# Mutating a minibinder against a Neisseria DUF2262 protein

The target is a DUF2262 domain-containing protein from Neisseria.

Target sequence: MIFGDPYLFGIWLEKVDSWNSLDFENKSEGICAIFINGHMIPNQLPEKSTFLDNSIRSLTNFFEVIDNLENEKLFNLSKEDRFKFFEKTVHYKNQDLSEEDSFVFWQYCLTDYIDNPMECDNIWYVSFQNKEKLIYLYYDIIYEMEFEKGTIKQVIGQALKSKP

Starting binder: HLTEEERDLANQLYAYVDLMRAAVEEDNEEIYFAALRSFGRTLRELDEPLYDEAYAKVRRAARESGGWEEYLDALEAIIDEIRAR

Here is the predicted structure of the unmutated complex.
């Protein structure tokens, strides 16, 4: 099912029974997709081989750390500069940071917390004060969405309580 | 007149219709029926007091529509009617 508002922020988590084999009862194949501003990410229909249990575990990890992802400097960058900073840094192209220090910025990547066998563009999270922002590419255009802090965490919490 | 929760459910229903359109275009029956099943569950939660009436409209649309485009347009119209109440 989809949780939250897919025209703002939503998560589609769903077990697909026809994708699952009796030999893999501890591994559930299903759908894990993110909706931002009516855009589905990944921007392709889900494929058989997405392991829902991995996405649930990873989303649980993001739920636990999201409140620590405050950064005034990154929050106040333009969406273009913020996107460039994250992409440059996690690909070890930021000359101001060591590889070890650069790796820490993967914590801000929401898409790193879903088990997605298809390549998709990263969704970057940051918060400051009472606001939070997502940045992502959708058909090669950088989009930014701003929410009241806690909105994303609440939707993730609803999805995790469903235990698909 | 919808609550915040009811608004979320209505927007989820619209998203399921869009997913069904995409699934038809890609000839993906598995995603189509997954979205359709979730549409039905979400419709029941949104319109619980009148679910049998809303479900009857969905079944009528399935019988009377000449193709998948007309059927999915009819499903959106049912959502529009619920929101307008």
């Amino acid at each position: 099912m989809i949780f939250g508002d897919p025209y703002l922020f939503g998560i589609w988590l769903e077990k697909v029974d026809s994708w699952n084999s009796l030999d893999f009862e501890n591994k559930s194949e299903g759908i894990c997709a993110i909706f931002i501003n009516g855009h589905m990410i990944p921007n392709q229909l889900p494929e058989k081989s997405t392991f829902l249990d991995n996405s649930i575990r990873s989303l649980t990890n993001f739920f636990e750390v999201i409140d620590n992802l405050e950064n005034e400097k990154l929050f106040n960058l333009s969406k273009e500069d913020r996107f460039k900073f994250f992409e440059k840094t996690v690909h070890y192209k930021n000359q101001d940071l060591s590889e070890e220090d650069s790796f820490v910025f993967w914590q801000y990547c929401l898409t790193d917390y879903i088990d997605n066998p298809m390549e998709c563009d990263n969704i970057w999270y940051v918060s400051f004060q009472n606001k939070e922002k997502l940045i992502y590419l959708y058909y090669d255009i950088i989009y930014e969405m701003e929410f009241e802090k806690g909105t994303i965490k609440q939707v993730i919490g609803q999805a995790l309580k469903s235990k698909p | 007149h919808l609550t915040e929760e009811e608004r979320d459910l209505a927007n989820q229903l619209y998203a399921y219709v869009d997913l069904m359109r995409a699934a038809v275009e890609e000839d993906n029956e598995e995603i189509y029926f997954a979205a359709l099943r979730s549409f039905g569950r979400t419709l029941r939660e949104l319109d619980e007091p009148l679910y049998d009436e809303a479900y009857a409209k969905v079944r009528r649309a399935a019988r009377e529509s000449g193709g998948w485009e007309e059927y999915l347009d009819a499903l959106e119209a049912i959502i529009d009617e619920i929101r307008a109440r």

All structures here are computed models, so every effect on binding is a prediction, not a measurement.

## 1. Ala22 to Gln, Glu30 to Gly

Predicted affinity rises over the starting binder. Gln22 keeps alanine's contact with target Leu45 and reaches far enough to hydrogen bond with the target's Asn43 backbone. Gly30 gives up glutamate's hydrogen bonds to target Ser18 and Trp19.

Binder Glu26 and Asn28 also gain bonds to the backbone of target Leu45 and Pro46, while binder Arg41 loses its salt bridge to target Glu14. A better hold on the Asn43 to Pro46 loop may outweigh the losses, though neither mutation can be credited alone. This mutant becomes the reference.

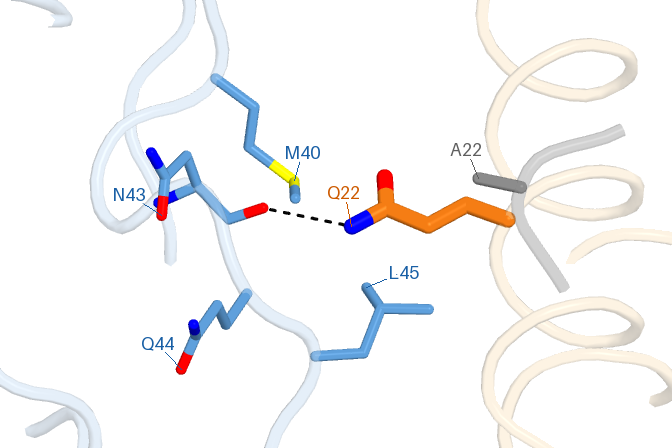
Ala22 to Gln, with the old side chain gray, the new one orange, and target Met40, Asn43, Gln44 and Leu45 blue. Here and below, any dashes link polar atoms that lie close in one sampled model; the text follows the consensus of the predictions, so the two can differ.

## 2. Asn28 to Gln

This mutant outperforms the reference in silico and replaces it. The binder's loop residue still hydrogen bonds to the target's Pro46 backbone, and now also rests against target Leu45. Glutamine's extra methylene plausibly adds nonpolar contact without sacrificing the amide.

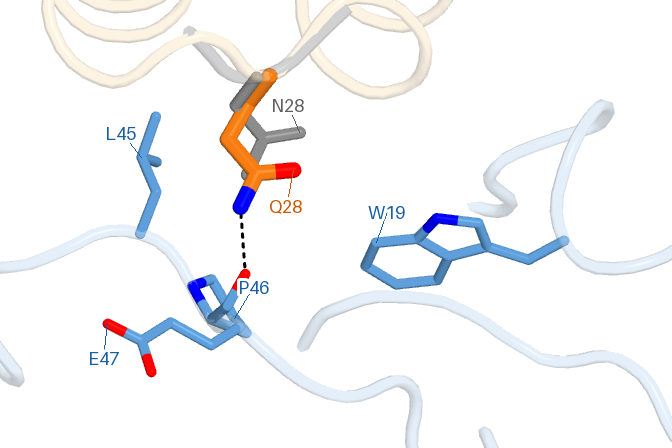
Asn28 to Gln beside target Trp19, Leu45, Pro46 and Glu47.

## 3. Ala15 to Ile, Ile31 to Gln

Predicted affinity falls sharply, and the pair is dropped. The mutant has no reliable docked model, so only the old contacts offer clues. Binder Ala15 sat against target Pro6, and binder Ile31 nestled among the target's Trp12, Trp19, Ile31 and Leu45. A polar amide probably suits that greasy patch poorly, although isoleucine could also be too bulky at 15.

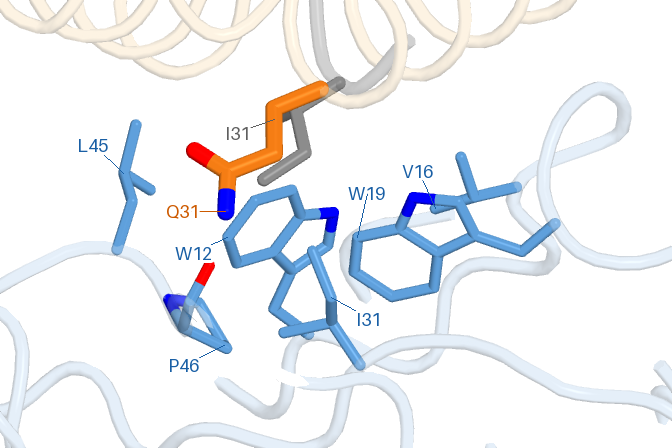
Ile31 to Gln, overlaid on the earlier design's pose, among target Trp12, Val16, Trp19, Ile31, Leu45 and Pro46.

## 4. Ala15 to Thr

Predicted affinity holds level, so the reference stays. Threonine extends alanine's contact with target Pro6 to Ile2 and Phe35, while binder Tyr14 slips off target Tyr7. There is evidently room for a small branched side chain, but filling it brings no net gain here.

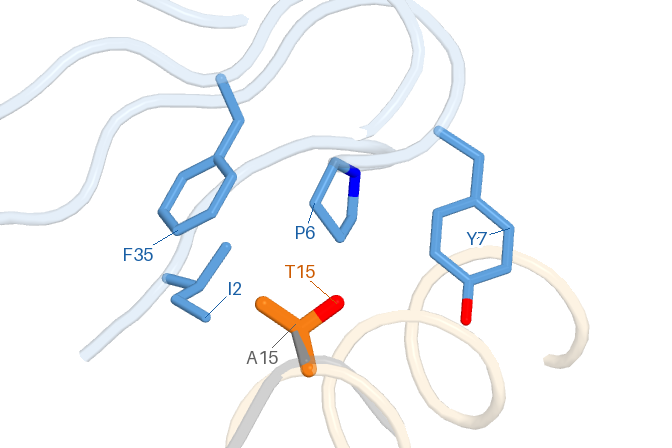
Ala15 to Thr near target Ile2, Pro6, Tyr7 and Phe35.

## 5. Gln12 to His, Gln22 to Glu

The mutant underperforms badly in silico and is discarded. His12 preserves glutamine's contacts with target Ile2 and Gly4, even adding a bond to the Ile2 backbone. Glu22 stays on target Leu45 but loses the Asn43 backbone bond, as expected if it needs a hydrogen bond donor.

Binder Asp8 and Asn11 also lose interactions with target Asp5. Either mutation could be responsible for the drop.

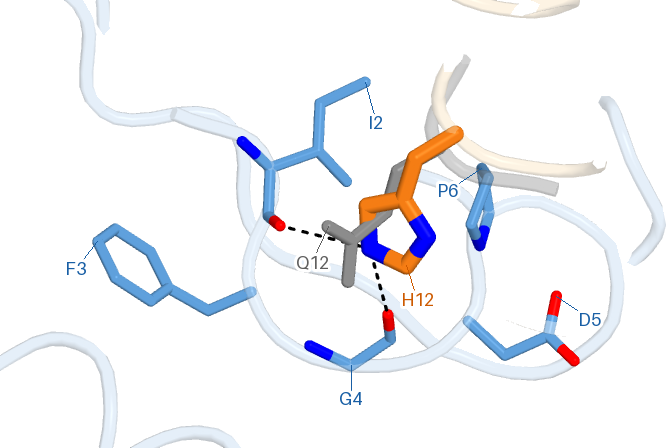
Gln12 to His beside target Ile2, Phe3, Gly4, Asp5 and Pro6.

## 6. Arg7 to Gln

A steep fall in predicted affinity rules this one out. Binder Arg7, in the first helix, formed a salt bridge with target Asp5, whereas the shorter, neutral glutamine makes no lasting contact. Binder Gln28 also comes off target Leu45. As a lone mutation, this is good evidence that positive charge opposite Asp5 matters in the model.

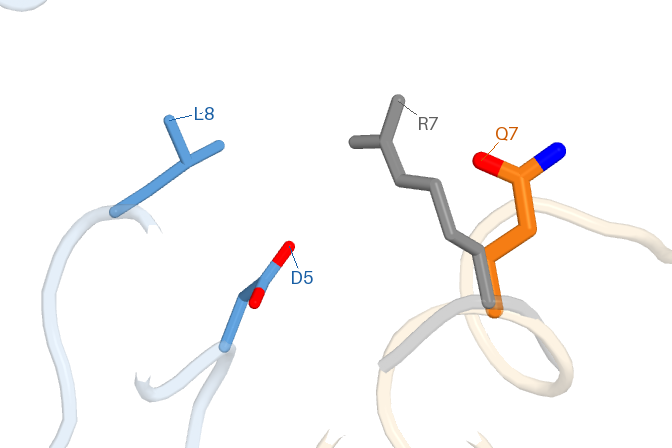
Arg7 to Gln near target Asp5 and Leu8.

## 7. Ala10 to Val

Predicted affinity is essentially unchanged, and Ala10 stays. Although it lies in the binder's first helix, neither side chain steadily touches the target, so the extra bulk probably has nothing to act on.

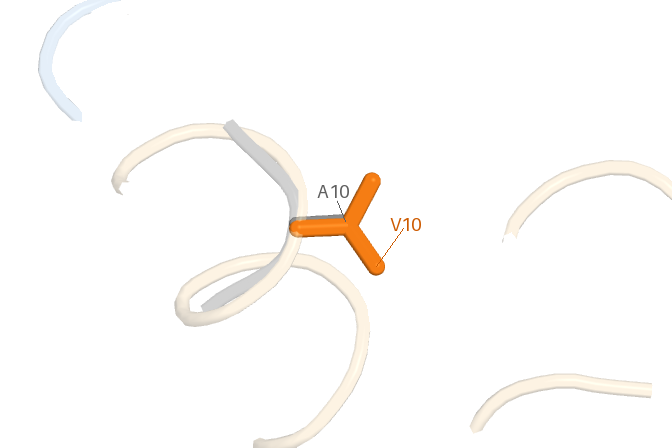
Ala10 to Val, with no target residue close enough to draw.

## 8. Gln12 to Glu, Ser38 to Val

This pair underperforms the reference by a wide margin in silico and is not kept. No trustworthy pose emerges. Binder Gln12 had lain against target Ile2 and bonded to the Gly4 backbone, while binder Ser38 bonded to target Glu14. Both mutations remove a side-chain donor, and Glu12 brings negative charge near target Asp5, so either could be at fault.

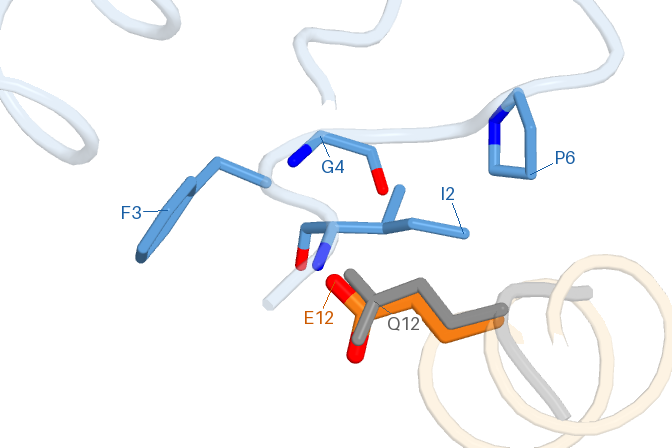
Gln12 to Glu, overlaid on the earlier design's pose, near target Ile2, Phe3, Gly4 and Pro6.

## 9. Gln12 to Glu, Glu26 to Gln

Predicted affinity plunges, and the reference stands. Again the complex cannot be modeled with confidence. Besides Gln12, this alters binder Glu26, which touched target Leu45 and bonded to its backbone. Glu12 is common to this mutant and the previous one, making it the main suspect, though it is never tested alone.

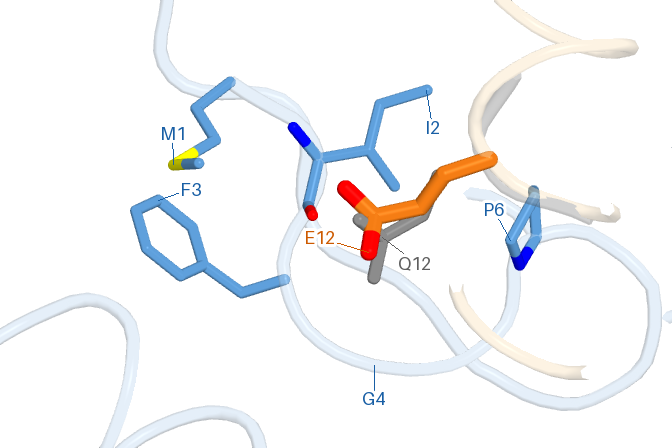
Gln12 to Glu beside target Met1, Ile2, Phe3, Gly4 and Pro6.

## 10. Glu26 to Asn, Arg37 to Gln

The mutant roughly ties the reference in silico and is not adopted. Asn26 only grazes target Leu45, losing glutamate's backbone bond, and Gln37 gives up arginine's salt bridge to target Asp17. Binder Gln22 also loses its bond to target Asn43. The contacts do not explain why this costs so little, but they suggest none of these links is indispensable.

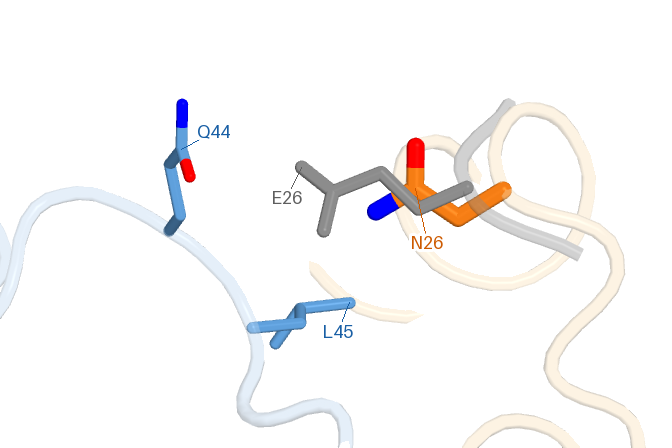
Glu26 to Asn next to target Gln44 and Leu45.

## 11. Asp8 to Ile, Ala15 to Thr

Predicted affinity rises, making this the new reference. Binder Asp8 touched target Gly4 and Asp5, placing like charges close together. Ile8 keeps contact with Asp5 without that repulsion, and Thr15 again meets target Ile2, Pro6 and Phe35.

Since Thr15 alone was neutral, the gain likely comes from replacing Asp8, possibly in concert with the threonine. Both carry forward.

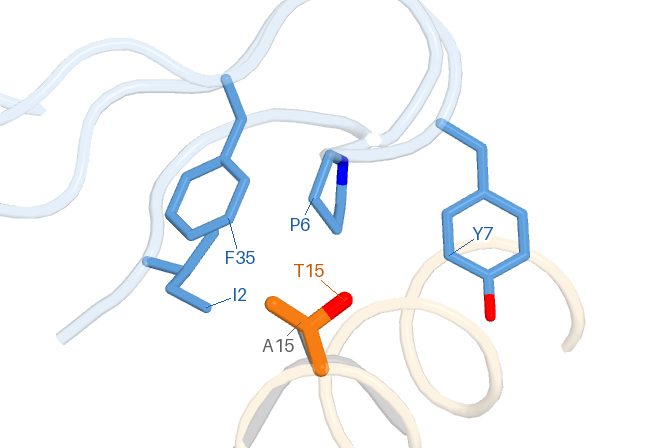
Ala15 to Thr among target Ile2, Pro6, Tyr7 and Phe35.

## 12. Gln22 to Met, Glu45 to Tyr

The mutant underperforms in silico and is set aside. Met22 lies against target Met40 and Leu45 but cannot make glutamine's bond to the Asn43 backbone. Binder position 45 only brushes target Met1 before and after.

Binder Leu19 loses target Met40, Glu26 its bond to target Leu45, and Arg7 its salt bridge to target Asp5. These wider losses may matter, and the two mutations cannot be separated.

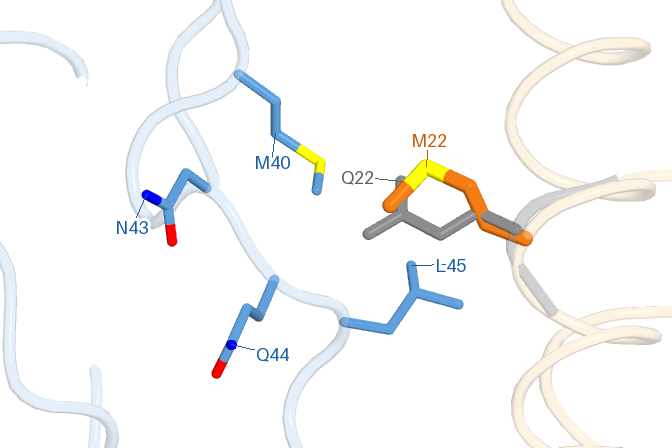
Gln22 to Met beside target Met40, Asn43, Gln44 and Leu45.

## 13. Glu26 to Gln, Ile82 to Val

Predicted affinity falls, so neither mutation is kept. Gln26 still touches target Leu45 but loses the backbone bond, and binder Gln22 loses its bond to target Asn43. Mutant 10 shed both bonds at no evident cost, so they are an incomplete explanation. Position 82, in the binder's fourth helix, has no stable target contact, though valine might affect the fold.

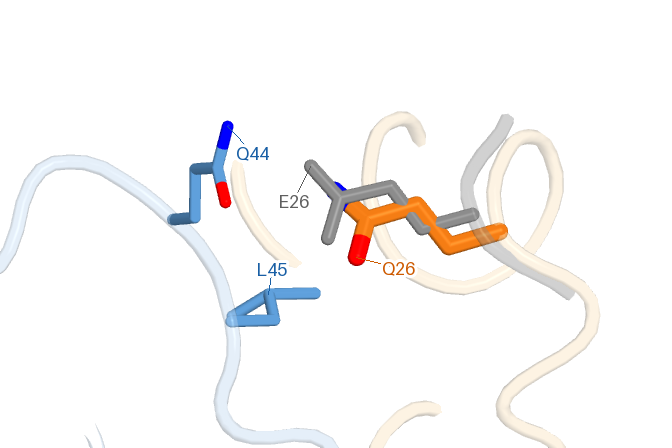
Glu26 to Gln next to target Gln44 and Leu45.

## 14. Tyr14 to Ile, Tyr16 to Gln

In silico, this mutant underperforms heavily and is rejected. Ile14 contacts target Tyr7 more fully than the tyrosine did. Gln16 still touches target Ile2, but loses tyrosine's bond to that backbone and its contact with target Met1.

New bonds from binder Arg37 to target Glu14 and Lys15 do not compensate. Losing Tyr16's grip on the target's first residues seems the likelier cause, though Ile14 may contribute.

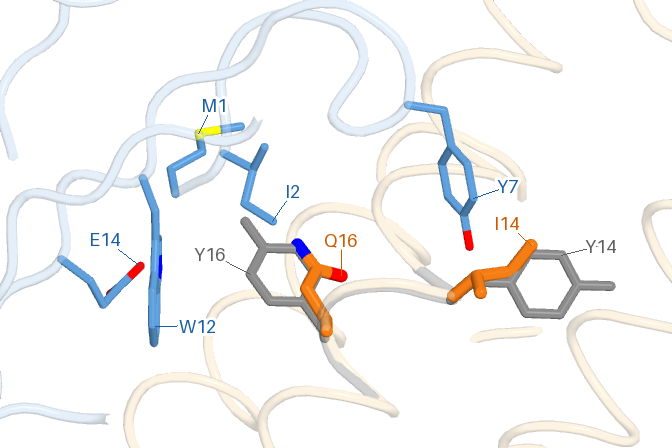
Tyr14 to Ile and Tyr16 to Gln with target Met1, Ile2, Tyr7, Trp12 and Glu14.

## 15. Leu9 to Arg, Ala74 to Gln

Predicted affinity barely moves, and the reference is retained. Neither binder position, in the first and fourth helices respectively, holds a contact with the target before or after, which fits the flat result.

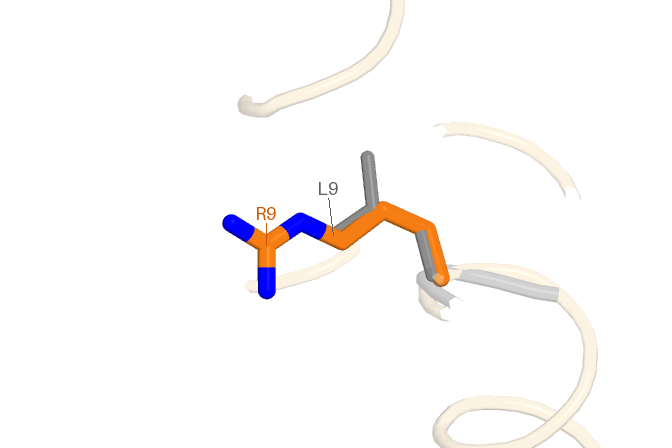
Leu9 to Arg, with no target residue near enough to show.

## What this target wants from a binder

The best design is mutant 11, which far outperforms the start in silico and has a confidently modeled interface. It carries Asp8 to Ile, Ala15 to Thr, Ala22 to Gln, Asn28 to Gln and Glu30 to Gly.

Final binder: HLTEEERILANQLYTYVDLMRQAVEEDQEGIYFAALRSFGRTLRELDEPLYDEAYAKVRRAARESGGWEEYLDALEAIIDEIRAR

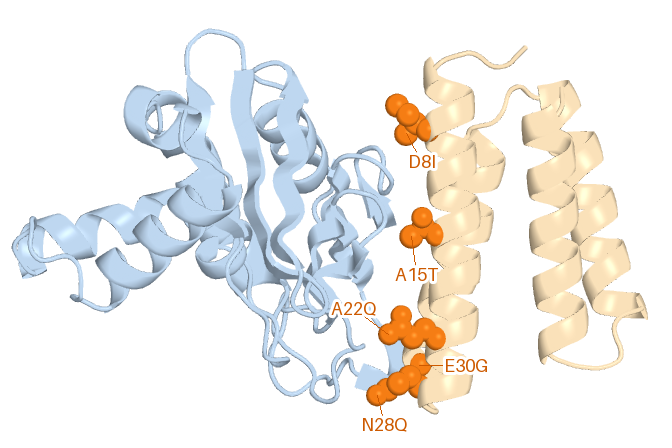
The final complex, with the target pale blue, the binder pale orange, and side chains that differ from the start as orange spheres.

Around target Asp5, the predictions favor a positive binder Arg7 and an uncharged residue such as Ile8, with Asn11 supplying a hydrogen bond. Along the target's first residues, they favor binder Gln12 and Tyr16, which combine packing with backbone hydrogen bonds. Position 15 accepts alanine or threonine.

The modeled hydrophobic contacts center on binder Leu19, against target Trp12, Phe35 and Met40, and binder Ile31, against target Trp12, Trp19, Ile31 and Leu45. At the target's Asn43 to Pro46 loop, the predictions favor glutamines at binder 22 and 28, long enough to reach its backbone. Binder Glu26 and Arg37 appear more negotiable.

Above all, the predictions argue against removing the charge at binder 7. With less certainty, because these mutations came in pairs, they disfavor acids at 8, 12 and 22, a polar residue at 31, and loss of Tyr16 or Ser38.